Researcher: The starting design is a nanobody against a DUF5615 family PIN-like protein, with both chains numbered sequentially rather than by an antibody scheme.

Target: MVRFLVDANLPKYFSFWSSDEYLHVSDLGTDLLDSQTWTYAKNNQLTIISKDSDFSARIINKEPPPKVIHVKIGNMKIGELYDFIGKRWEEILEMNTKCKLVKAYSDKILGVD

Nanobody: EVQLVESGGGLVQAGGSLRLSCAASGSISNAIVMGWYRQAPGKQRVVVASILDEDLNVYSNSVKGRFTISRDNAKNTVYLQMNSLKPEDTAVYYCWLKASVRLDYWGQGTQVTVSS

Structure prediction before any mutation:
Amino acid sequence: MVRFLVDANLPKYFSFWSSDEYLHVSDLGTDLLDSQTWTYAKNNQLTIISKDSDFSARIINKEPPPKVIHVKIGNMKIGELYDFIGKRWEEILEMNTKCKLVKAYSDKILGVD
Amino acid sequence: EVQLVESGGGLVQAGGSLRLSCAASGSISNAIVMGWYRQAPGKQRVVVASILDEDLNVYSNSVKGRFTISRDNAKNTVYLQMNSLKPEDTAVYYCWLKASVRLDYWGQGTQVTVSS
Repeated sequence: MVRFLVDANLPKYFSFWSSDEYLHVSDLGTDLLDSQTWTYAKNNQLTIISKDSDFSARIINKEPPPKVIHVKIGNMKIGELYDFIGKRWEEILEMNTKCKLVKAYSDKILGVD
Repeated sequence: EVQLVESGGGLVQAGGSLRLSCAASGSISNAIVMGWYRQAPGKQRVVVASILDEDLNVYSNSVKGRFTISRDNAKNTVYLQMNSLKPEDTAVYYCWLKASVRLDYWGQGTQVTVSS
């Protein structure tokens, strides 16, 4: 059952979001506008995973669905992203169960209700 | 298993219209995505239009405003209305259905040729 929607600014082929719970926006066809990504995630009760601050800004004054995981790590090589996410992913997912927005920084993870 | 059969392709003059149909052998109501791809000679297959939800259709920039994708769940059929056709729309058009994250079905393709 799909639970997450991975935005285009993150890699599709990545071990942490390779299960059937994850759908990458490229799986939906052509590139989506941020508004279309939001609408799709809302309609299907998904959590958006993205580096784009637009989604975290949108969720501030809204109620889930969708939820947002904002990966605030800048431009990393794939190996650095793998190491960062590998250290934190379980913690990020746990916070996502409690919070509408999770901001994941290189040194901390913040949840917003 | 789902089979997809396209129809409605053919030869048409520039500025003309065609309506493509894709009949599915099973229910399409629970598909993740339905859509149309096309492949021009010597090029890779690229997306033309997708239905993501009842009211969320997405189009490539080259066809936006000219093509309309739709579906009829009762007939298990997806349509592509192509208006204001241009020679650069000449391609084999493929119906596509993503039934789950890892399960895609494709039609055999239907040729559309737009003469100038």

How does it sit?

Modeller: Nanobody Val33, Leu52 and Trp96 gather around target Leu28, and Ser50 hydrogen-bonds to that leucine's backbone. Framework Val47 and CDR2 Val58 cover the adjoining target loop, while Leu56 lies against the helix carrying Tyr40. In CDR3, Lys98 meets target Asp27, and Val101 and Arg102 reach Asp20. These structures, and every shift in binding we discuss, come from computation rather than measurement.

Researcher: What about changing CDR2 aspartate 53 to serine? It rests on target Tyr40 and hydrogen-bonds to Asn44.

Modeller: That is expected to enhance affinity, and the variant becomes the incumbent, the best design so far. Ser53 and nanobody Asp55 both hydrogen-bond to target Asn43. A small, neutral side chain may suit this polar edge better.

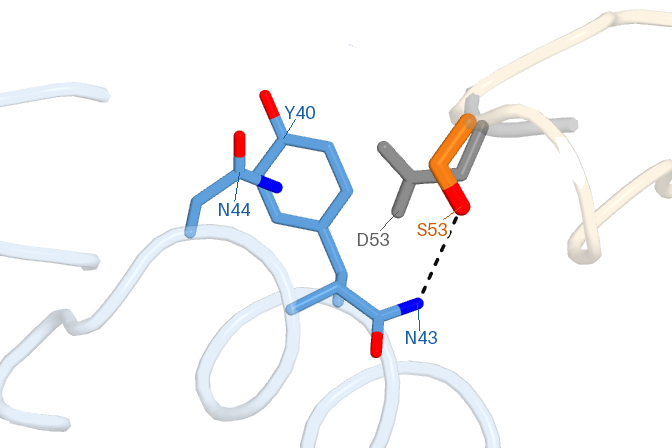
Aspartate 53 to serine near target Tyr40, Asn43 and Asn44, with the old side chain gray, the new one orange and target residues blue. In every panel, a dashed line is a polar contact in that particular model; only those that persist from model to model count as bonds in the text.

Researcher: And leucine 52 to aspartate? This CDR2 leucine touches target Leu28, Leu32 and Tyr40.

Modeller: It is predicted to bind far more weakly, with no reliable placement on the target. Burying a charge among hydrophobic side chains is probably too costly.

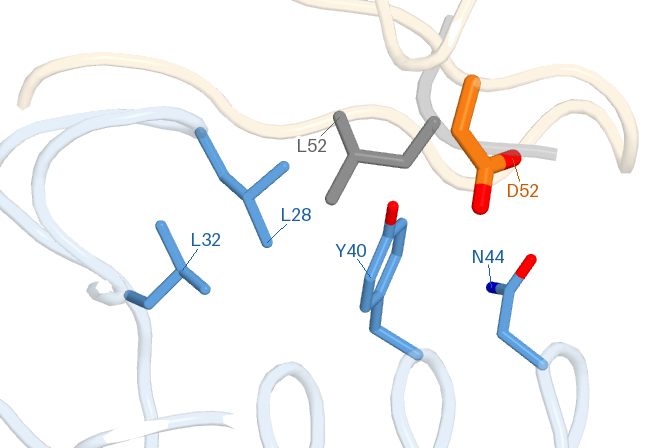
Leucine 52 to aspartate, with target Leu28, Leu32 and Tyr40.

Researcher: Suppose we pair leucine 52 to phenylalanine with valine 58 to leucine. The valine lies on target Thr30 and Leu32.

Modeller: The pair underperforms in silico. Leu58 adds target Gln36, but Phe52 keeps Leu28 and Tyr40 while losing Leu32. The Asp55 hydrogen bond and Val101's contact with target Leu23 also go. The ring may fit poorly, though either change could be responsible.

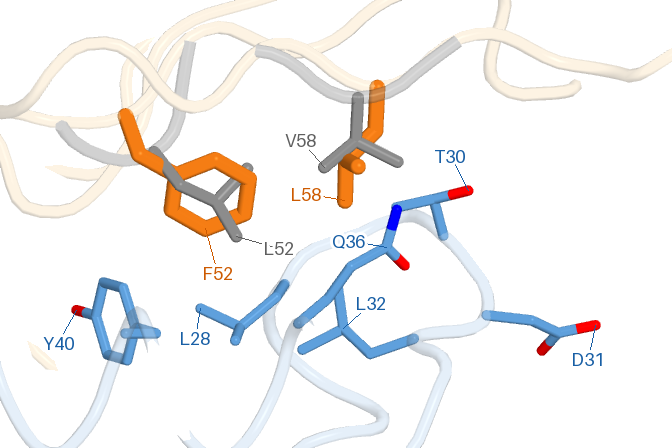
Leucine 52 to phenylalanine and valine 58 to leucine, with target Leu28, Thr30, Leu32, Gln36 and Tyr40.

Researcher: Arg102 forms a salt bridge with target Asp20 and a hydrogen bond to the Ser18 backbone. What does arginine 102 to lysine do?

Modeller: Predicted affinity is about the same, so the incumbent stays. Lysine keeps the backbone bond without the salt bridge, suggesting that the bridge contributes little.

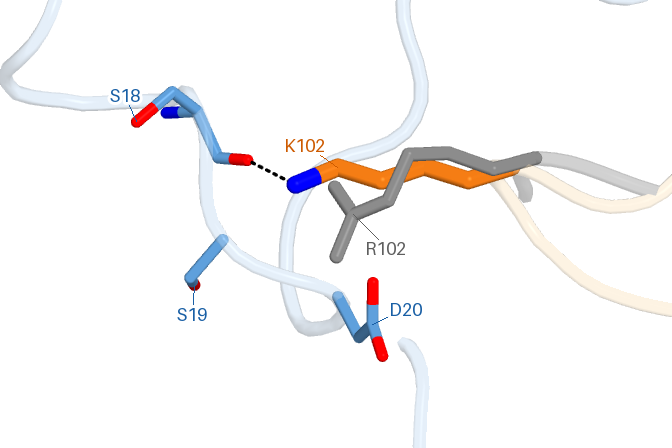
Arginine 102 to lysine beside target Ser18, Ser19 and Asp20.

Researcher: In CDR1, Ile32 sits against target Leu23. How does isoleucine 32 to phenylalanine fare?

Modeller: It is computed to be unfavorable. The ring touches target Val2 instead of Leu23, and may be too bulky to settle well here.

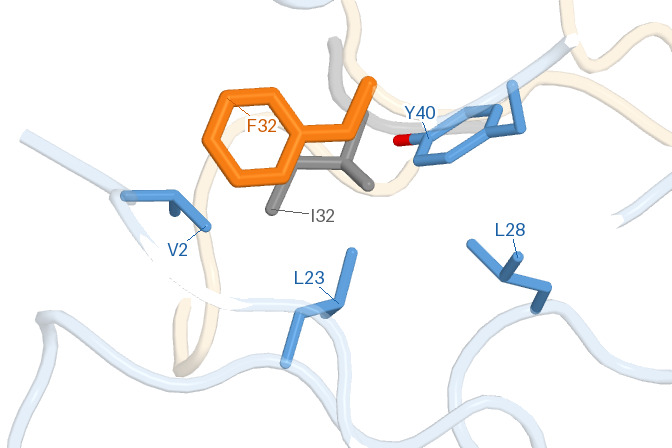
Isoleucine 32 to phenylalanine, with target Val2 and Leu23.

Researcher: What about leucine 52 to valine, amid target Leu28, Leu32 and Tyr40?

Modeller: That is expected to reduce affinity. Valine retains Leu28 and Tyr40 but seems too short to reach target Leu32. Nanobody Val101 also loses target Leu23.

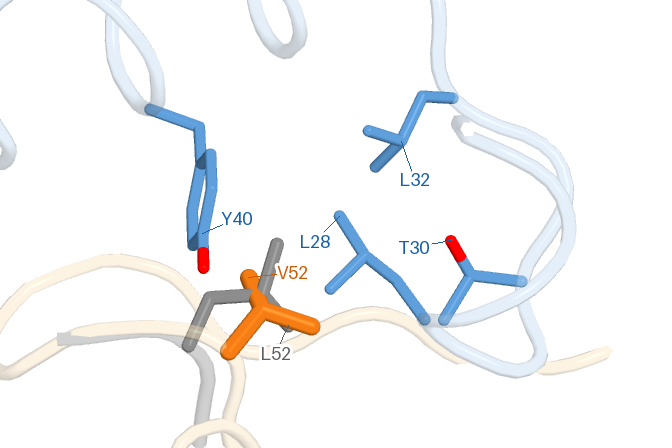
Leucine 52 to valine among target Leu28, Leu32 and Tyr40.

Researcher: And isoleucine 32 to methionine, at the contact with target Leu23?

Modeller: The prediction is essentially unchanged, and the change is not kept. Methionine preserves that contact, although Val101 lets go of Leu23. A flexible hydrophobic chain appears to be an adequate substitute.

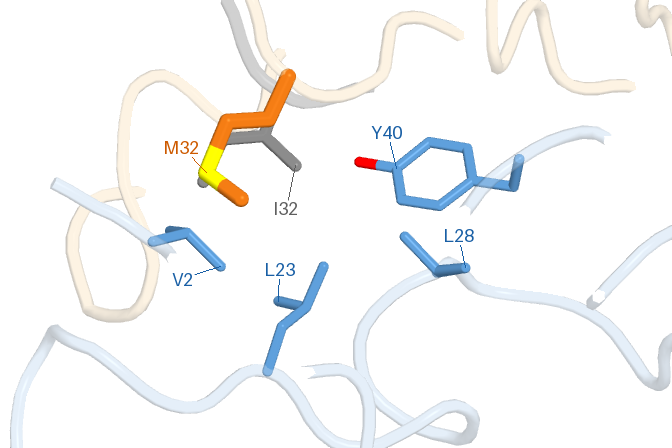
Isoleucine 32 to methionine near target Val2 and Leu23.

Researcher: Val101 touches target Asp20 and Leu23. What happens with valine 101 to arginine?

Modeller: It comes out level with the incumbent in silico and is set aside. Arginine hydrogen-bonds to the target backbone at Lys12 and Trp17, lies against Tyr22 and Leu23, and forms a salt bridge with Asp27. Nanobody Asp55 loses its bond to Asn43. The cost of desolvating and ordering a long charged chain may cancel the gains.

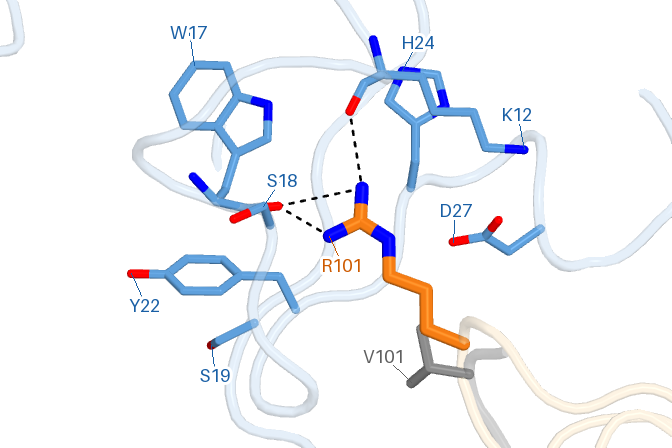
Valine 101 to arginine, with target Lys12, Trp17, Tyr22 and Asp27.

Researcher: Consider leucine 52 to tyrosine with valine 101 to glycine. That replaces contacts at both the target's Leu28 patch and its Asp20 and Leu23.

Modeller: The combination is computed to be strongly unfavorable, and no dependable binding arrangement emerges. Tyrosine may crowd the patch, while glycine removes packing and could loosen CDR3. Their effects cannot be separated.

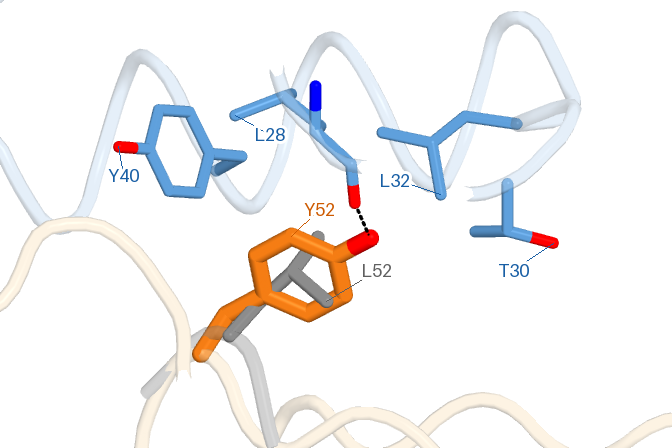
Leucine 52 to tyrosine, with target Leu28, Leu32 and Tyr40.

Researcher: How about arginine 102 to phenylalanine, where the arginine bonds to target Ser18 and Asp20?

Modeller: This variant is predicted to bind more tightly and becomes the incumbent. Phe102 lies against target Ser19 and Asp20, and the Asp55 hydrogen bond disappears. As with lysine, the salt bridge looks dispensable. A flat ring covering this loop may be worth more than exposed polar bonds, which compete with water.

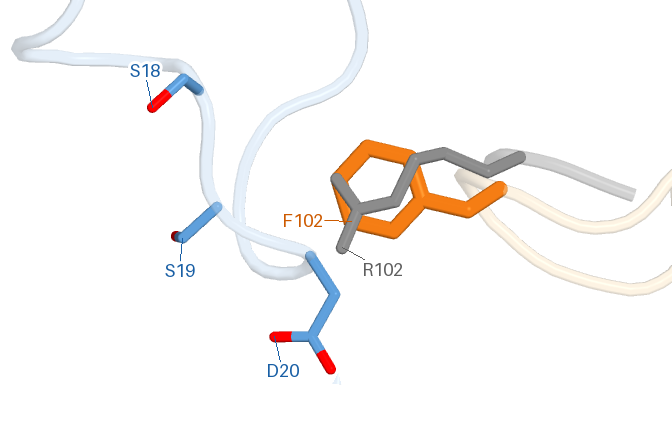
Arginine 102 to phenylalanine beside target Ser18, Ser19 and Asp20.

Researcher: Now take isoleucine 32 to leucine with serine 50 to threonine. The isoleucine touches target Leu23, and the serine bonds to Leu28's backbone.

Modeller: Together they outperform the incumbent in silico, and both are carried forward. Nanobody Leu32 meets target Val2, and its backbone hydrogen-bonds to Tyr40. Thr50 only grazes Leu28 and Thr30. Nanobody Val47, Ser53 and Val58 gain packing against target Gly29, Asn43 and Thr30, respectively. The interface may sit more snugly, but neither change can be credited alone.

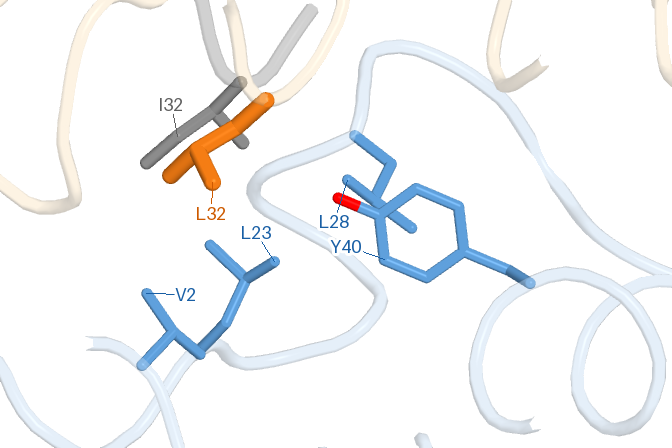
Isoleucine 32 to leucine, with target Val2, Leu23 and Tyr40.

Researcher: Val58 now touches just target Thr30. What of valine 58 to glutamine?

Modeller: No appreciable shift in affinity is expected, so valine stays. Glutamine packs against target Thr30, Leu32 and Gln36, and hydrogen-bonds to Gln36 and the Asp31 backbone. Meanwhile Ser53 loses its hold on Asn43, perhaps offsetting those additions.

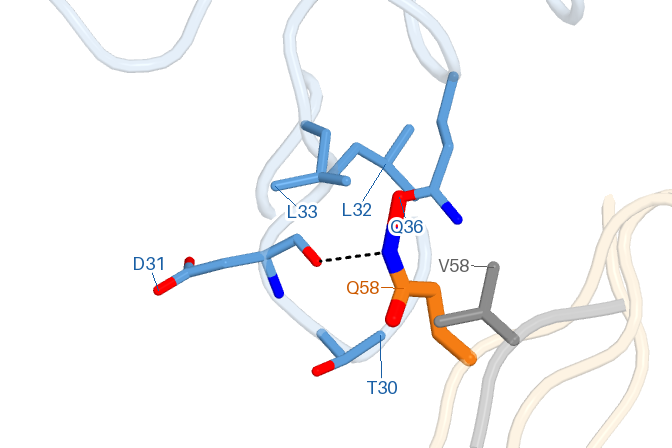
Valine 58 to glutamine, with target Thr30, Asp31, Leu32 and Gln36.

Researcher: Lys98 lies against target Asp27. How does lysine 98 to tyrosine compare?

Modeller: It is expected to reduce affinity sharply, and the nanobody finds no convincing position. A slender, positive side chain plausibly suits that acidic spot, where a ring could be obstructive.

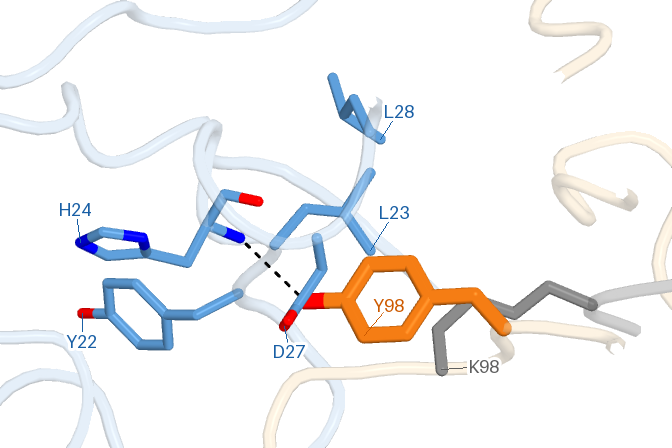
Lysine 98 to tyrosine near target Asp27 and Leu28.

Researcher: What about valine 33 to proline with valine 58 to threonine? They contact target Leu28 and Thr30, respectively.

Modeller: The pair underperforms badly in silico, and the nanobody shifts. Pro33 still touches Leu28, but Thr58 has no stable contact. Nanobody Leu32 loses target Val2 and Tyr40, with Ala31 taking over the Tyr40 bond. Val47 leaves target Gly29, Ser100 meets Asp20, and Lys98 approaches the like-charged target Lys12. Proline may distort CDR1, though threonine could share the blame.

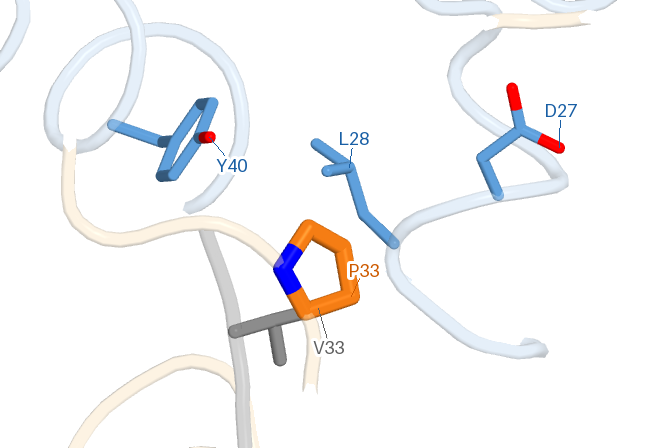
Valine 33 to proline, with target Asp27, Leu28 and Tyr40.

Researcher: And nanobody leucine 32 to serine? The leucine has its Val2 contact and backbone bond to target Tyr40.

Modeller: Much weaker binding is predicted. Serine makes no lasting contact, and the nanobody moves so that Ala31 takes over Val2 and Tyr40. Packing by Ser53, Leu56 and Val101 is partly lost. The hydrophobic side chain seems to hold CDR1 in register.

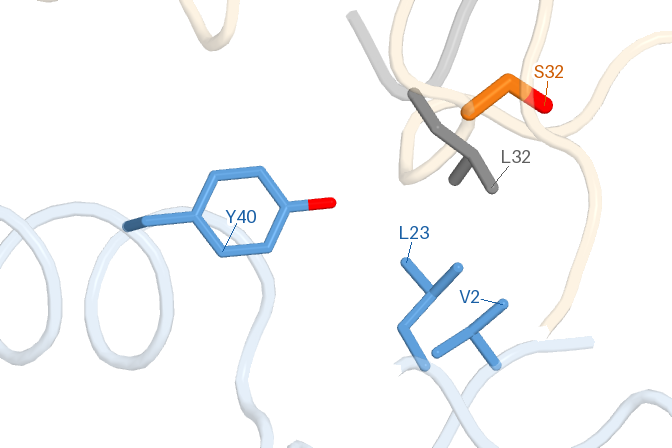
Leucine 32 to serine near target Val2, Leu23 and Tyr40.

Researcher: From that same arrangement, what does leucine 32 to phenylalanine do?

Modeller: It is computed to be highly unfavorable. The ring touches target Val2 and Leu23, and Val101 regains Leu23, but the backbone bond to Tyr40 is gone. Phenylalanine again appears too bulky, perhaps pushing the loop out of place.

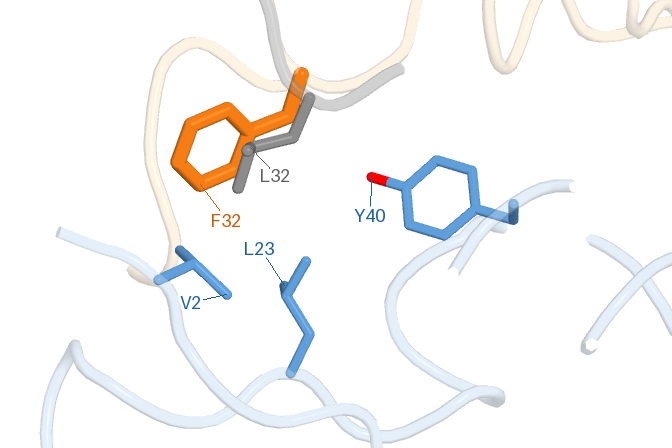
Leucine 32 to phenylalanine near target Val2, Leu23 and Tyr40.

Researcher: How about valine 33 to isoleucine, against target Leu28?

Modeller: This one is predicted to bind more weakly. Ile33 keeps Leu28, but nanobody Trp96 loses it, and the CDR1 backbone bond to target Tyr40 breaks. Even an extra methylene may crowd the neighbors.

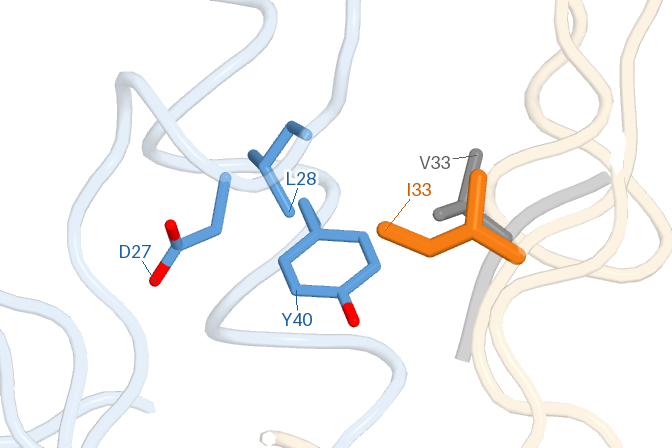
Valine 33 to isoleucine beside target Asp27, Leu28 and Tyr40.

Researcher: Thr50 only brushes target Leu28 and Thr30. What comes of threonine 50 to isoleucine?

Modeller: Computed affinity holds about steady, and threonine stays. Isoleucine skims those residues and Gly29, while nanobody Val47, Leu56 and Lys98 lose target Gly29, Tyr40 and Asp27, respectively. The contacts don't explain why those losses cost so little.

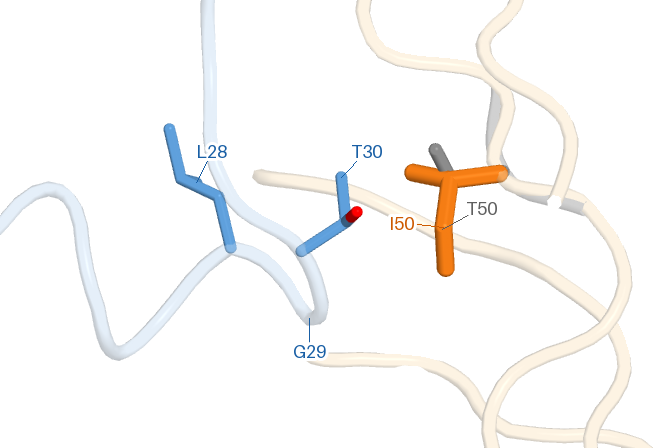
Threonine 50 to isoleucine over target Leu28, Gly29 and Thr30.

Researcher: In the incumbent, Leu52 touches target Leu28 and Tyr40. What about leucine 52 to methionine?

Modeller: That is expected to enhance affinity, and it is kept. Met52 holds both contacts and reaches target Leu32, though Ser53 no longer packs against Asn43. A long, unbranched chain probably adapts to this patch better than a short branch or rigid ring.

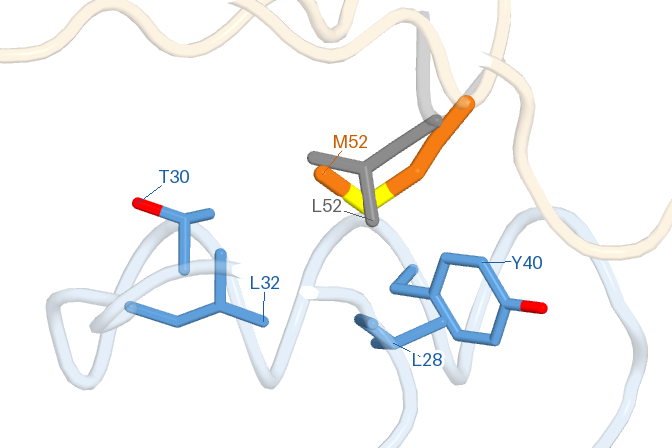
Leucine 52 to methionine among target Leu28, Leu32 and Tyr40.

Researcher: Which design comes out best overall?

Modeller: That methionine variant, which carries Leu32, Thr50, Met52, Ser53 and Phe102. It is predicted to bind far more tightly than the starting design, with a confidently modelled interface.

Final sequence: EVQLVESGGGLVQAGGSLRLSCAASGSISNALVMGWYRQAPGKQRVVVATIMSEDLNVYSNSVKGRFTISRDNAKNTVYLQMNSLKPEDTAVYYCWLKASVFLDYWGQGTQVTVSS

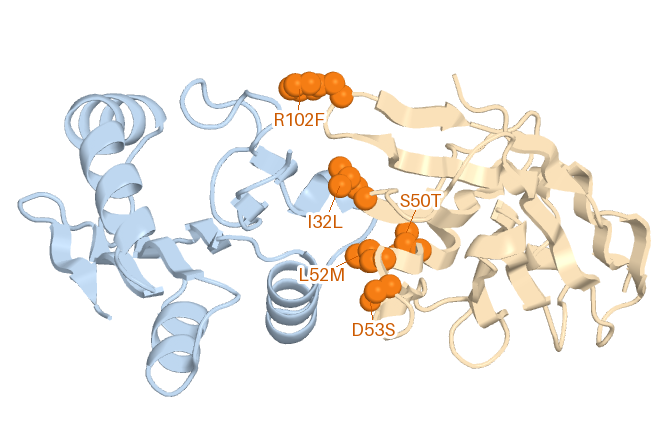
The final complex, with the target pale blue, the nanobody pale orange and side chains that differ from the start as orange spheres.

Researcher: So what does this target want from a binder?

Modeller: The predictions favor closely fitted hydrophobic packing around target Leu28, from nanobody Val33, Trp96 and a flexible Met52 that also spans target Leu32 and Tyr40. Nanobody position 32 suits an aliphatic residue, with leucine touching target Val2 and Leu23 while its backbone bonds to Tyr40. Val47, Leu56 and Val58 cover the neighboring target loop and helix. At the edges, the predictions favor serine at 53, keeping lysine at 98 beside target Asp27, and phenylalanine at 102 against Ser19 and Asp20.

They argue against aspartate or valine at 52, serine or phenylalanine at 32, isoleucine at 33 and tyrosine at 98. Rings at 52 and proline at 33 also look risky, though they appear only alongside other changes. Positions 50, 58 and 101 tolerate some substitution, but extra polar bonds from 58 or 101 bring no predicted gain.